Changes to a nanobody against an RNase H type-1 domain-containing protein

The target was an RNase H type-1 domain-containing protein from Aromia moschata, possibly a single domain of it.

Target sequence: MESSVNHTDGSKIGDKAGAGVYGKIKRTKLSFALGSYGSVFQAEIYAILACGMEILKTAPKRRTIQICTDSQAALMAIESSKVKSRPVLDCKKILNGLASCNRVILTWVPGHSGVPGNEEADRLARLGSIGYPIGPEPILGVPYGGFNHERAPKGAA

Starting nanobody, numbered sequentially along the chain: QVQLVESGGGLVRTGGSLRLSCAASGSSFSLPYPKWYRQAPGLQREWIATIFSLGIKQYASSVEGRFTGSRENEETVYLYLNNLEPEDTAVYYCEVFNVDELRAYWGQGTQVTVSS

Modelled complex:
């Protein structure tokens, strides 16, 4: 597996903002509810930030990692030499960290592009806007004395 | 070297409450983007809460309305567990992604046991 393509999106429905992340190859799905205090710009930034953090947890090396966003404002903020917010600074640090061992490409795509991955990220962002977040799966080295491999049912519905 | 320490677990009766804390040990360590997970016996570890900056918080549906996360400061976060049920019995973990080191840290966990 030489490369991965990851899609991020931010959304606002009414006064509620949400963010989405979709990675087809790892089947990563994240949905964030930012609530009434979040803007679409913040949602876009948090989507990219969360995407980068999850990729870093897999410790990739010698990969081509593409992160697609439909927010030119987010791209401009991340590429700017003047950083005015902590989440943007954190994005820059994460992406530069990935780039130390990988080829990292932050790509602008037009919104509603018809690409299935972009449409899935948009769906996840809208889910977050309406209050249905999807949190990350843990990425573990097994803690000493920790997880046992059993076929137990996941908690009762 | 940074370590996360969870504390505040214990034995409590159904309907009781506990406050868990997650603190970083190490000078000048910030707790950006802390998350809470739990692992019940025989089950996989599951996400239950995330605390974002600016007071934005998210909870899994299984705990929403009963659990509340809060940030005390840059080095300590809390998880308030209310109206506890036997199904909440688990080891509770915090995870923090350290952006400066570009890695995630996990604590050793704190046991919560809810008796009938």
């Amino acid at each position: 597996m030489e490369s991965s393509v990851n899609h991020t999106d931010g959304s606002k429905i009414g006064d509620k903002a949400g963010a989405g992340v979709y990675g087809k190859i790892k089947r990563t799905k994240l949905s964030f509810a930012l609530g009434s205090y979040g803007s679409v710009f913040q949602a876009e930034i948090y989507a990219i930030l969360a995407c980068g953090m999850e990729i870093l947890k897999t410790a990739p090396k010698r990969r081509t990692i593409q992160i697609c966003t439909d927010s030119q404002a987010a791209l401009m903020a991340i590429e700017s030499s003047k950083v005015k917010s902590r989440p943007v600074l954190d994005c820059k640090k994460i992406l530069n960290g990935l780039a130390s061992c990988n080829r990292v490409i932050l790509t602008w795509v037009p919104g509603h592009s018809g690409v299935p991955g972009n449409e899935e990220a948009d769906r996840l962002a809208r889910l977050g806007s309406i209050g249905y977040p999807i949190g990350p799966e843990p990425i573990l080295g097994v803690p000493y004395g920790g997880f046992n491999h059993e076929r137990a049912p996941k908690g009762a519905a | 070297q940074v370590q996360l320490v969870e504390s505040g677990g214990g034995l409590v009766r159904t309907g009781g409450s506990l406050r868990l804390s997650c603190a970083a040990s190490g000078s000048s360590f910030s707790l950006p983007y802390p998350k809470w997970y739990r692992q019940a016996p025989g089950l996989q570890r599951e996400w239950i809460a995330t605390i974002f900056s600016l007071g934005i918080k998210q909870y899994a549906s299984s705990v929403e309305g009963r659990f509340t996360g809060s940030r005390e400061n840059e080095e300590t976060v809390y998880l308030y567990l209310n109206n506890l049920e036997p199904e909440d019995t688990a080891v509770y973990y915090c995870e923090v992604f350290n952006v400066d080191e570009l890695r995630a840290y996990w604590g050793q966990g704190t046991q919560v046991t809810v008796s009938s």

All structures and outcomes here were computed, and no binding was measured.

The first candidate carried F52L in CDR2, where the phenylalanine lay against target F32 and Y46. With this change, the binder was predicted to bind about as strongly. Leucine kept Y46 and lost F32, so the latter contact seemed dispensable. The starting design remained the running best.

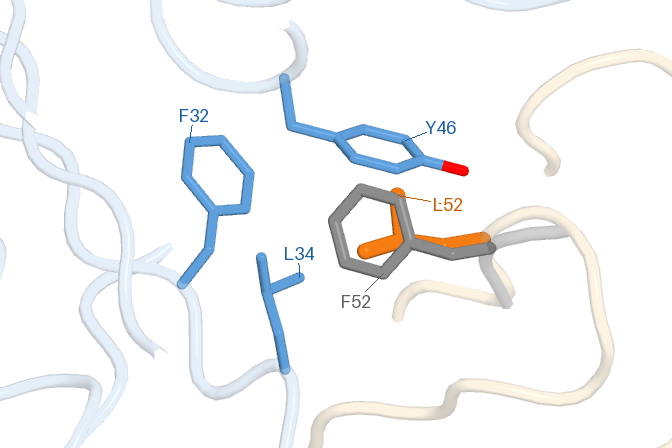
F52L beside target F32, L34 and Y46, with the old side chain gray, the new one orange and target residues blue. Each close-up shows one of several predicted models, with close polar atoms joined by dashes; the discussion ignores those that don't recur across predictions.

Next came Q58Y, D100W and L102S. Binder Q58 had touched target F32 and P133, D100 had formed a salt bridge with K93, and L102 had rested against L56 and G97. Their predicted effect was to weaken binding. No reliable placement emerged, and no single change could be blamed.

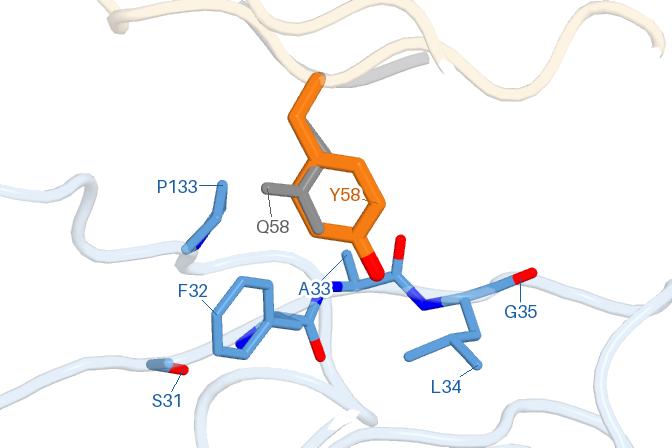
Q58Y overlaid on the earlier pose, near target F32, A33 and P133.

L102F was then tried alone, replacing the CDR3 leucine beside target L56 and G97. It gave a loss in predicted affinity. The complex could not be modelled with confidence; perhaps the rigid ring fitted this helical surface less well than leucine.

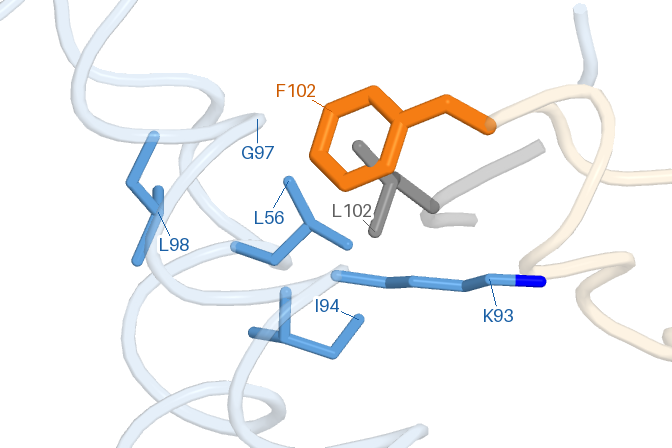
L102F near target L56, I94 and G97.

Y59R replaced a CDR2 tyrosine that only grazed target P133. The binder was expected to hold about as well with it. Arginine also just grazed P133, suggesting a peripheral position, and the change was not kept.

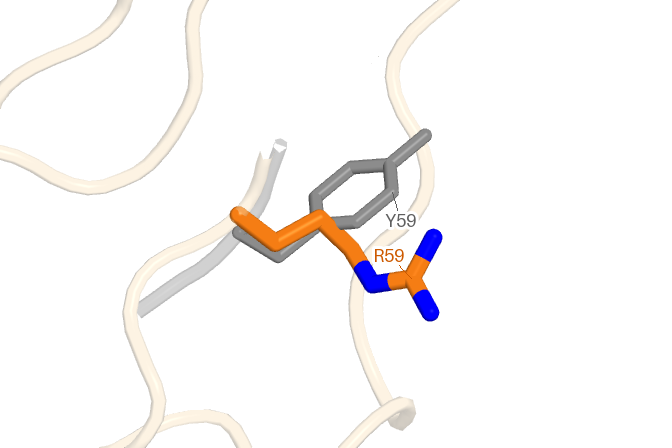
Y59R, with no target residue close enough to draw.

P32R replaced a CDR1 proline that had little contact with target R86. Its computed effect was to strengthen binding. The pose shifted, binder V99 lost target I94, and the new arginine formed a salt bridge with target D90 while lying against R86. The salt bridge probably outweighed the repulsion between the two arginines. This became the running best.

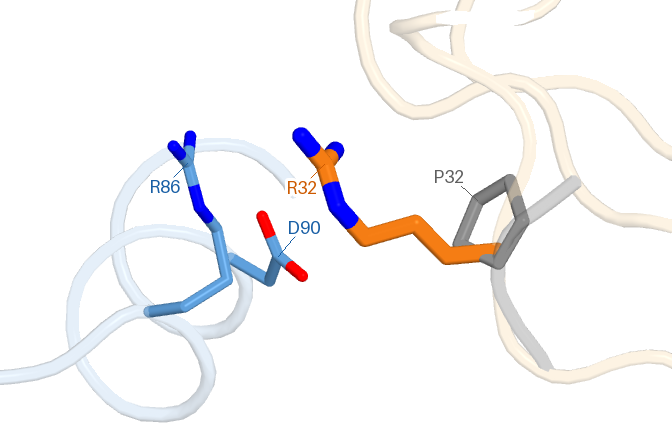
P32R beside target R86 and D90.

Y33R, S53Y and L102I followed. Binder Y33 had contacted target L49 and M53 and hydrogen-bonded to D90, S53 had brushed Y46, and L102 now touched L56, I94 and G97. The candidate showed a large loss in predicted affinity, with no dependable pose. Replacing a ring on hydrophobic residues with a charge was a plausible cause, though it was not tested alone.

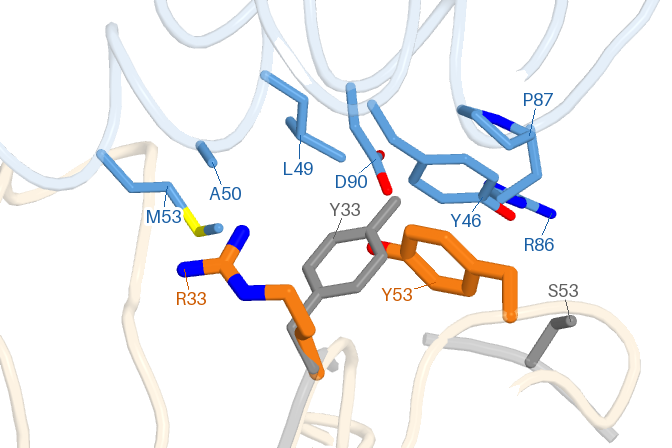
Y33R and S53Y overlaid on the earlier pose, near target Y46, L49, M53 and D90.

The next candidate combined L54E, V99I and A104S. Binder L54 had no consistent contact, V99 touched target D90, and A104 touched K57. So changed, the binder was predicted to bind more strongly. I99 reached target D90, K93 and I94, while E54 and S104 made no lasting contact. Target K57 lost both its salt bridge with binder E95 and its closeness to the like-charged binder K35. Isoleucine's extra carbon may have filled space along the helix, but the gain belonged to the set. All three were carried into the running best.

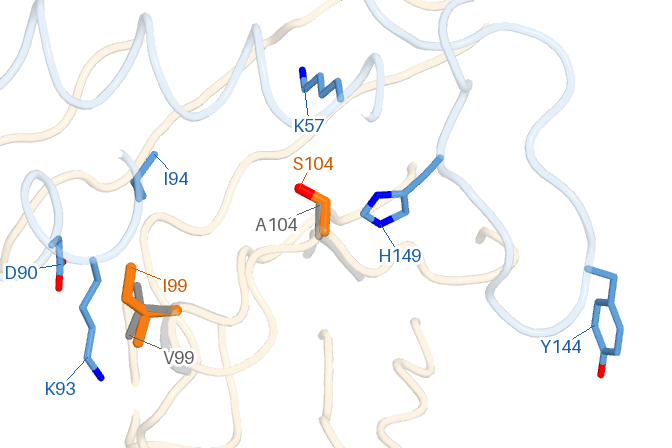
V99I and A104S with target K57, D90, K93 and I94.

L102Q put a polar side chain where leucine met target L56, I94 and G97. The modelled effect was weaker binding. In a shifted pose, glutamine kept L56 and hydrogen-bonded to the backbone of target K93. Binder R45 gained target L140, and the salt bridge from binder E95 to K57 returned. These gains apparently did not repay the lost nonpolar fit at I94 and G97.

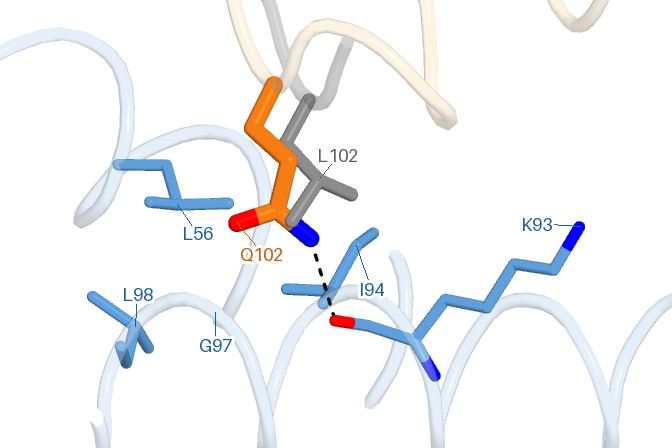
L102Q near target L56, K93, I94 and G97.

E95L replaced a CDR3 glutamate that now only skimmed target K57. The result was lower predicted affinity. Leucine found no stable contact and the pose moved. The contacts did not explain the loss, though the acid may have offset nearby positive charge.

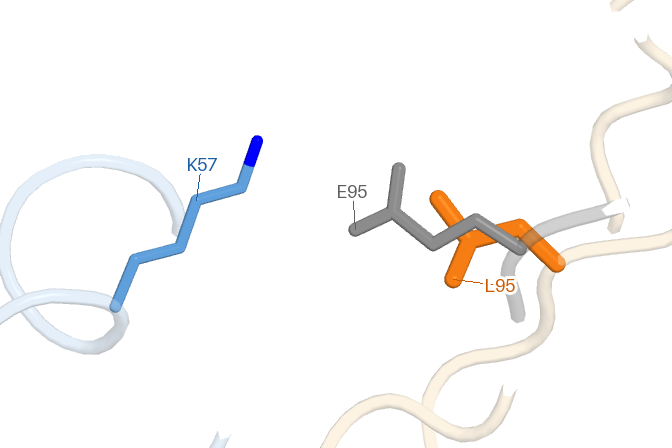
E95L near target K57.

D100G, L102I and R103Y were combined in CDR3. Binder D100 had paired with target K93, L102 had covered L56, I94 and G97, and R103 had no regular partner. With these changes, the binder was expected to bind less strongly. The pose shifted, G100 made no lasting contact, I102 touched target L56 and K93, and Y103 reached P143. Losing the salt bridge, the leucine's fit or both could have accounted for it.

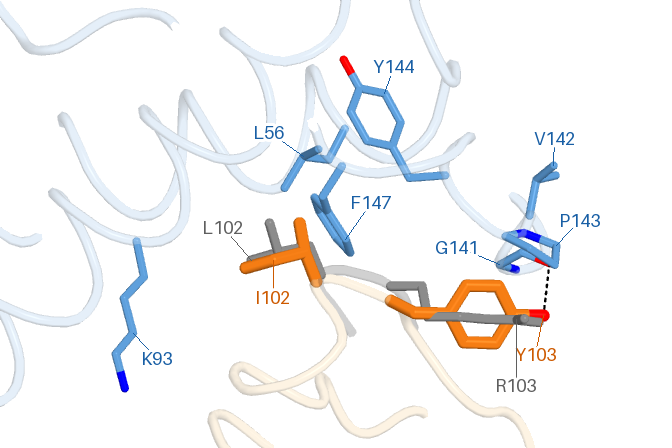
L102I and R103Y with target L56, K93 and P143.

F52Y added a hydroxyl to the binder ring beside target F32 and Y46. This left predicted binding about as it was. Tyrosine kept both contacts and added none. As with leucine, a sizeable uncharged side chain seemed sufficient, and F52 was retained.

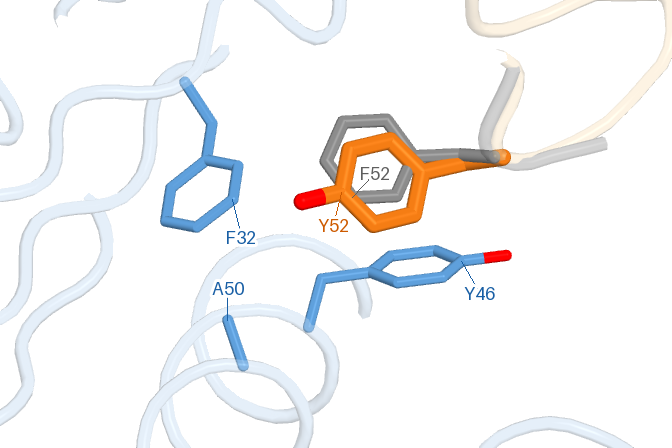
F52Y beside target F32, Y46 and A50.

R32L, I56F and Y59F came next. Binder R32 had touched target R86 and paired with D90, I56 had contacted L34, and Y59 had grazed P133. The candidate gave a large drop in computed affinity. The pose moved, L32 touched D90 without a salt bridge, F56 added target Y37 and G38, and F59 stayed marginal. Binder Y33 gained target Y46, and binder K35 and E95 returned to K57. The missing D90 salt bridge was a likely contributor, although the bulkier F56 could also have displaced the binder.

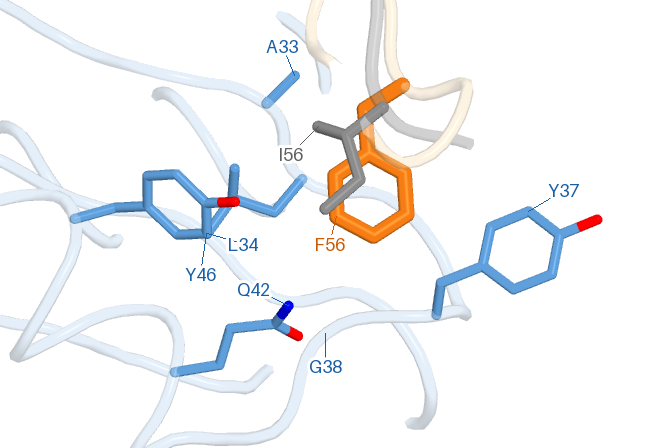
I56F near target L34, Y37 and G38.

Another candidate carried F97Y, L102F and R103D. Binder F97 had lain against target M53, L56 and I94, L102 against L56, I94 and G97, and R103 had no firm contact. This binder was predicted to bind far less strongly. Y97 hydrogen-bonded to the backbone of target M53 and traded L56 for K57, F102 added K93, and D103 remained unengaged. L102F had already been unfavorable alone, and two enlarged side chains may have crowded the same patch.

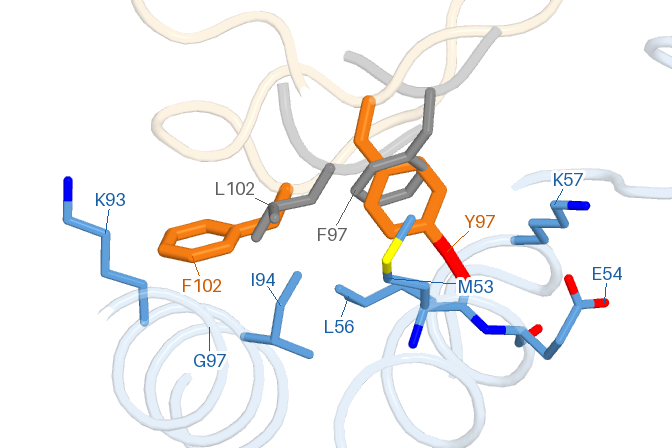
L102F and F97Y against target M53, L56, K57, I94 and G97.

I56P, D100H and L102H replaced the binder residues touching target L34, K93 and the L56, I94 and G97 patch, respectively. Their predicted effect was to weaken binding greatly, and no trustworthy pose was found. Proline may have distorted CDR2, while the histidines removed an acid and a hydrophobic contact; these effects could not be separated.

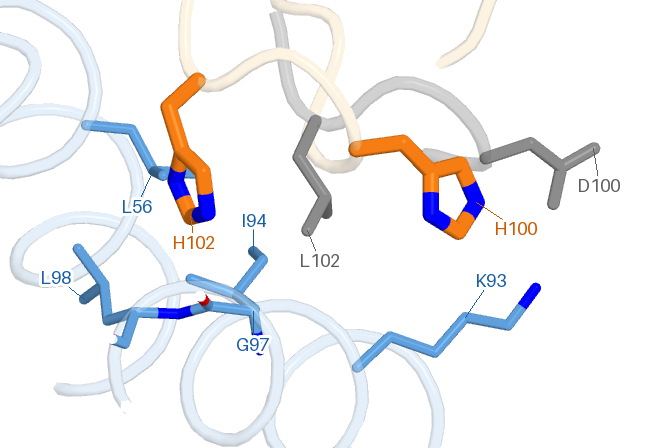
L102H and D100H overlaid on the earlier pose, near target L56, K93, I94 and G97.

R32I, N98D and S104A were tried together. Binder R32 had engaged target R86 and D90, whereas N98 and S104 had no steady partners. The outcome was a large loss in modelled affinity. I32 hardly reached either target residue, and D98 and A104 made no lasting contact. In the shifted pose, binder Y33 gained target Y46 and binder I56 gained target Y37. This again suggested that the D90 salt bridge mattered, without isolating it.

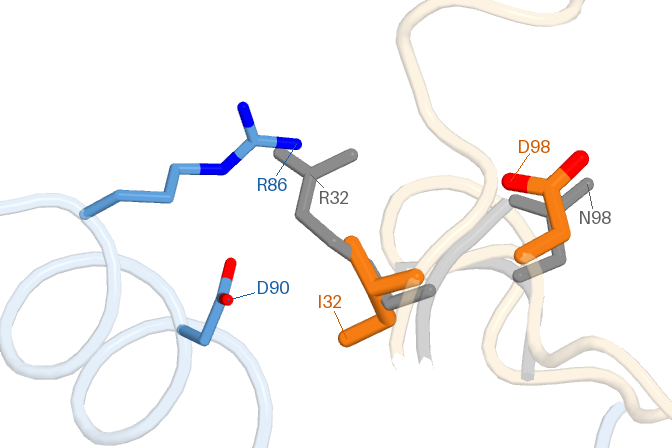
R32I and N98D near target R86 and D90.

F52E, L102R and S104T were then combined. Binder F52 had touched target F32 and Y46, L102 had touched L56, I94 and G97, and S104 had no settled contact. With them, the binder was expected to bind much less strongly. The pose shifted, E52 hydrogen-bonded to target Y46 but lost F32, R102 hydrogen-bonded to target S100 and the G97 backbone, and T104 brushed K57. Binder K35, E95 and F97 all approached K57, while both F97 and R102 lost target I94. The new hydrogen bonds probably could not compensate for placing charges on largely nonpolar surfaces.

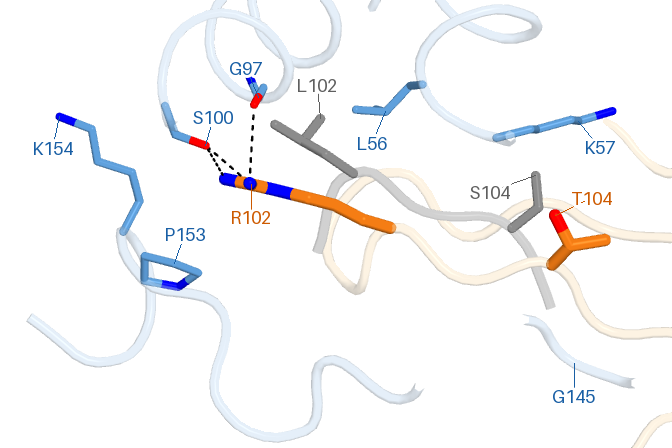
L102R and S104T with target L56, K57, G97 and S100.

The best design overall carried P32R, L54E, V99I and A104S. It was predicted to bind far better than the start, with moderate confidence in the modelled interface.

Final sequence: QVQLVESGGGLVRTGGSLRLSCAASGSSFSLRYPKWYRQAPGLQREWIATIFSEGIKQYASSVEGRFTGSRENEETVYLYLNNLEPEDTAVYYCEVFNIDELRSYWGQGTQVTVSS

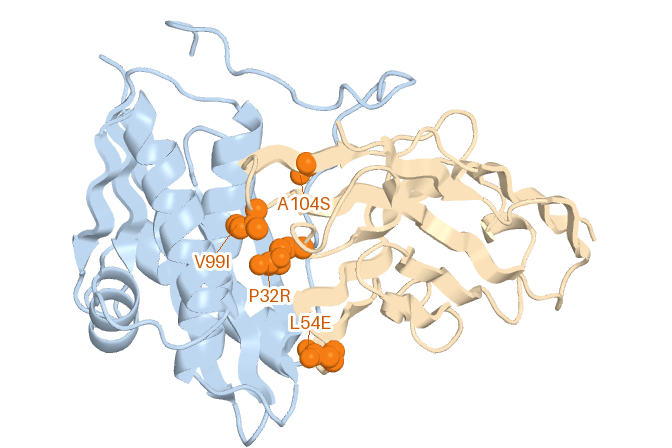
The final complex, with the target pale blue, the binder pale orange and the changed side chains as orange spheres.

The predictions favored a binder that covered the target's helical patch of L49, M53, L56, I94 and G97 with Y33, F97, I99 and L102. Leucine at 102 had the clearest support, since every candidate replacing it fared worse, including two single changes. Beside that patch, the predictions favored complementary charges: binder R32 for target D90 and, less directly tested, binder D100 for target K93. Binder E95 was worth keeping despite its slight contact.

Binder position 52 accepted phenylalanine, tyrosine or leucine against target Y46, and position 59 tolerated arginine. Binder I56 and Q58 met the target's F32 to L34 strand, and framework residues K35, Y37, R45 and W47 met its P133 to P138 loop, though none was changed alone. The predictions argued against polar or bulkier side chains at 102, against giving up the D90 and K93 salt bridges, and against trading hydrophobic fit for extra hydrogen bonds.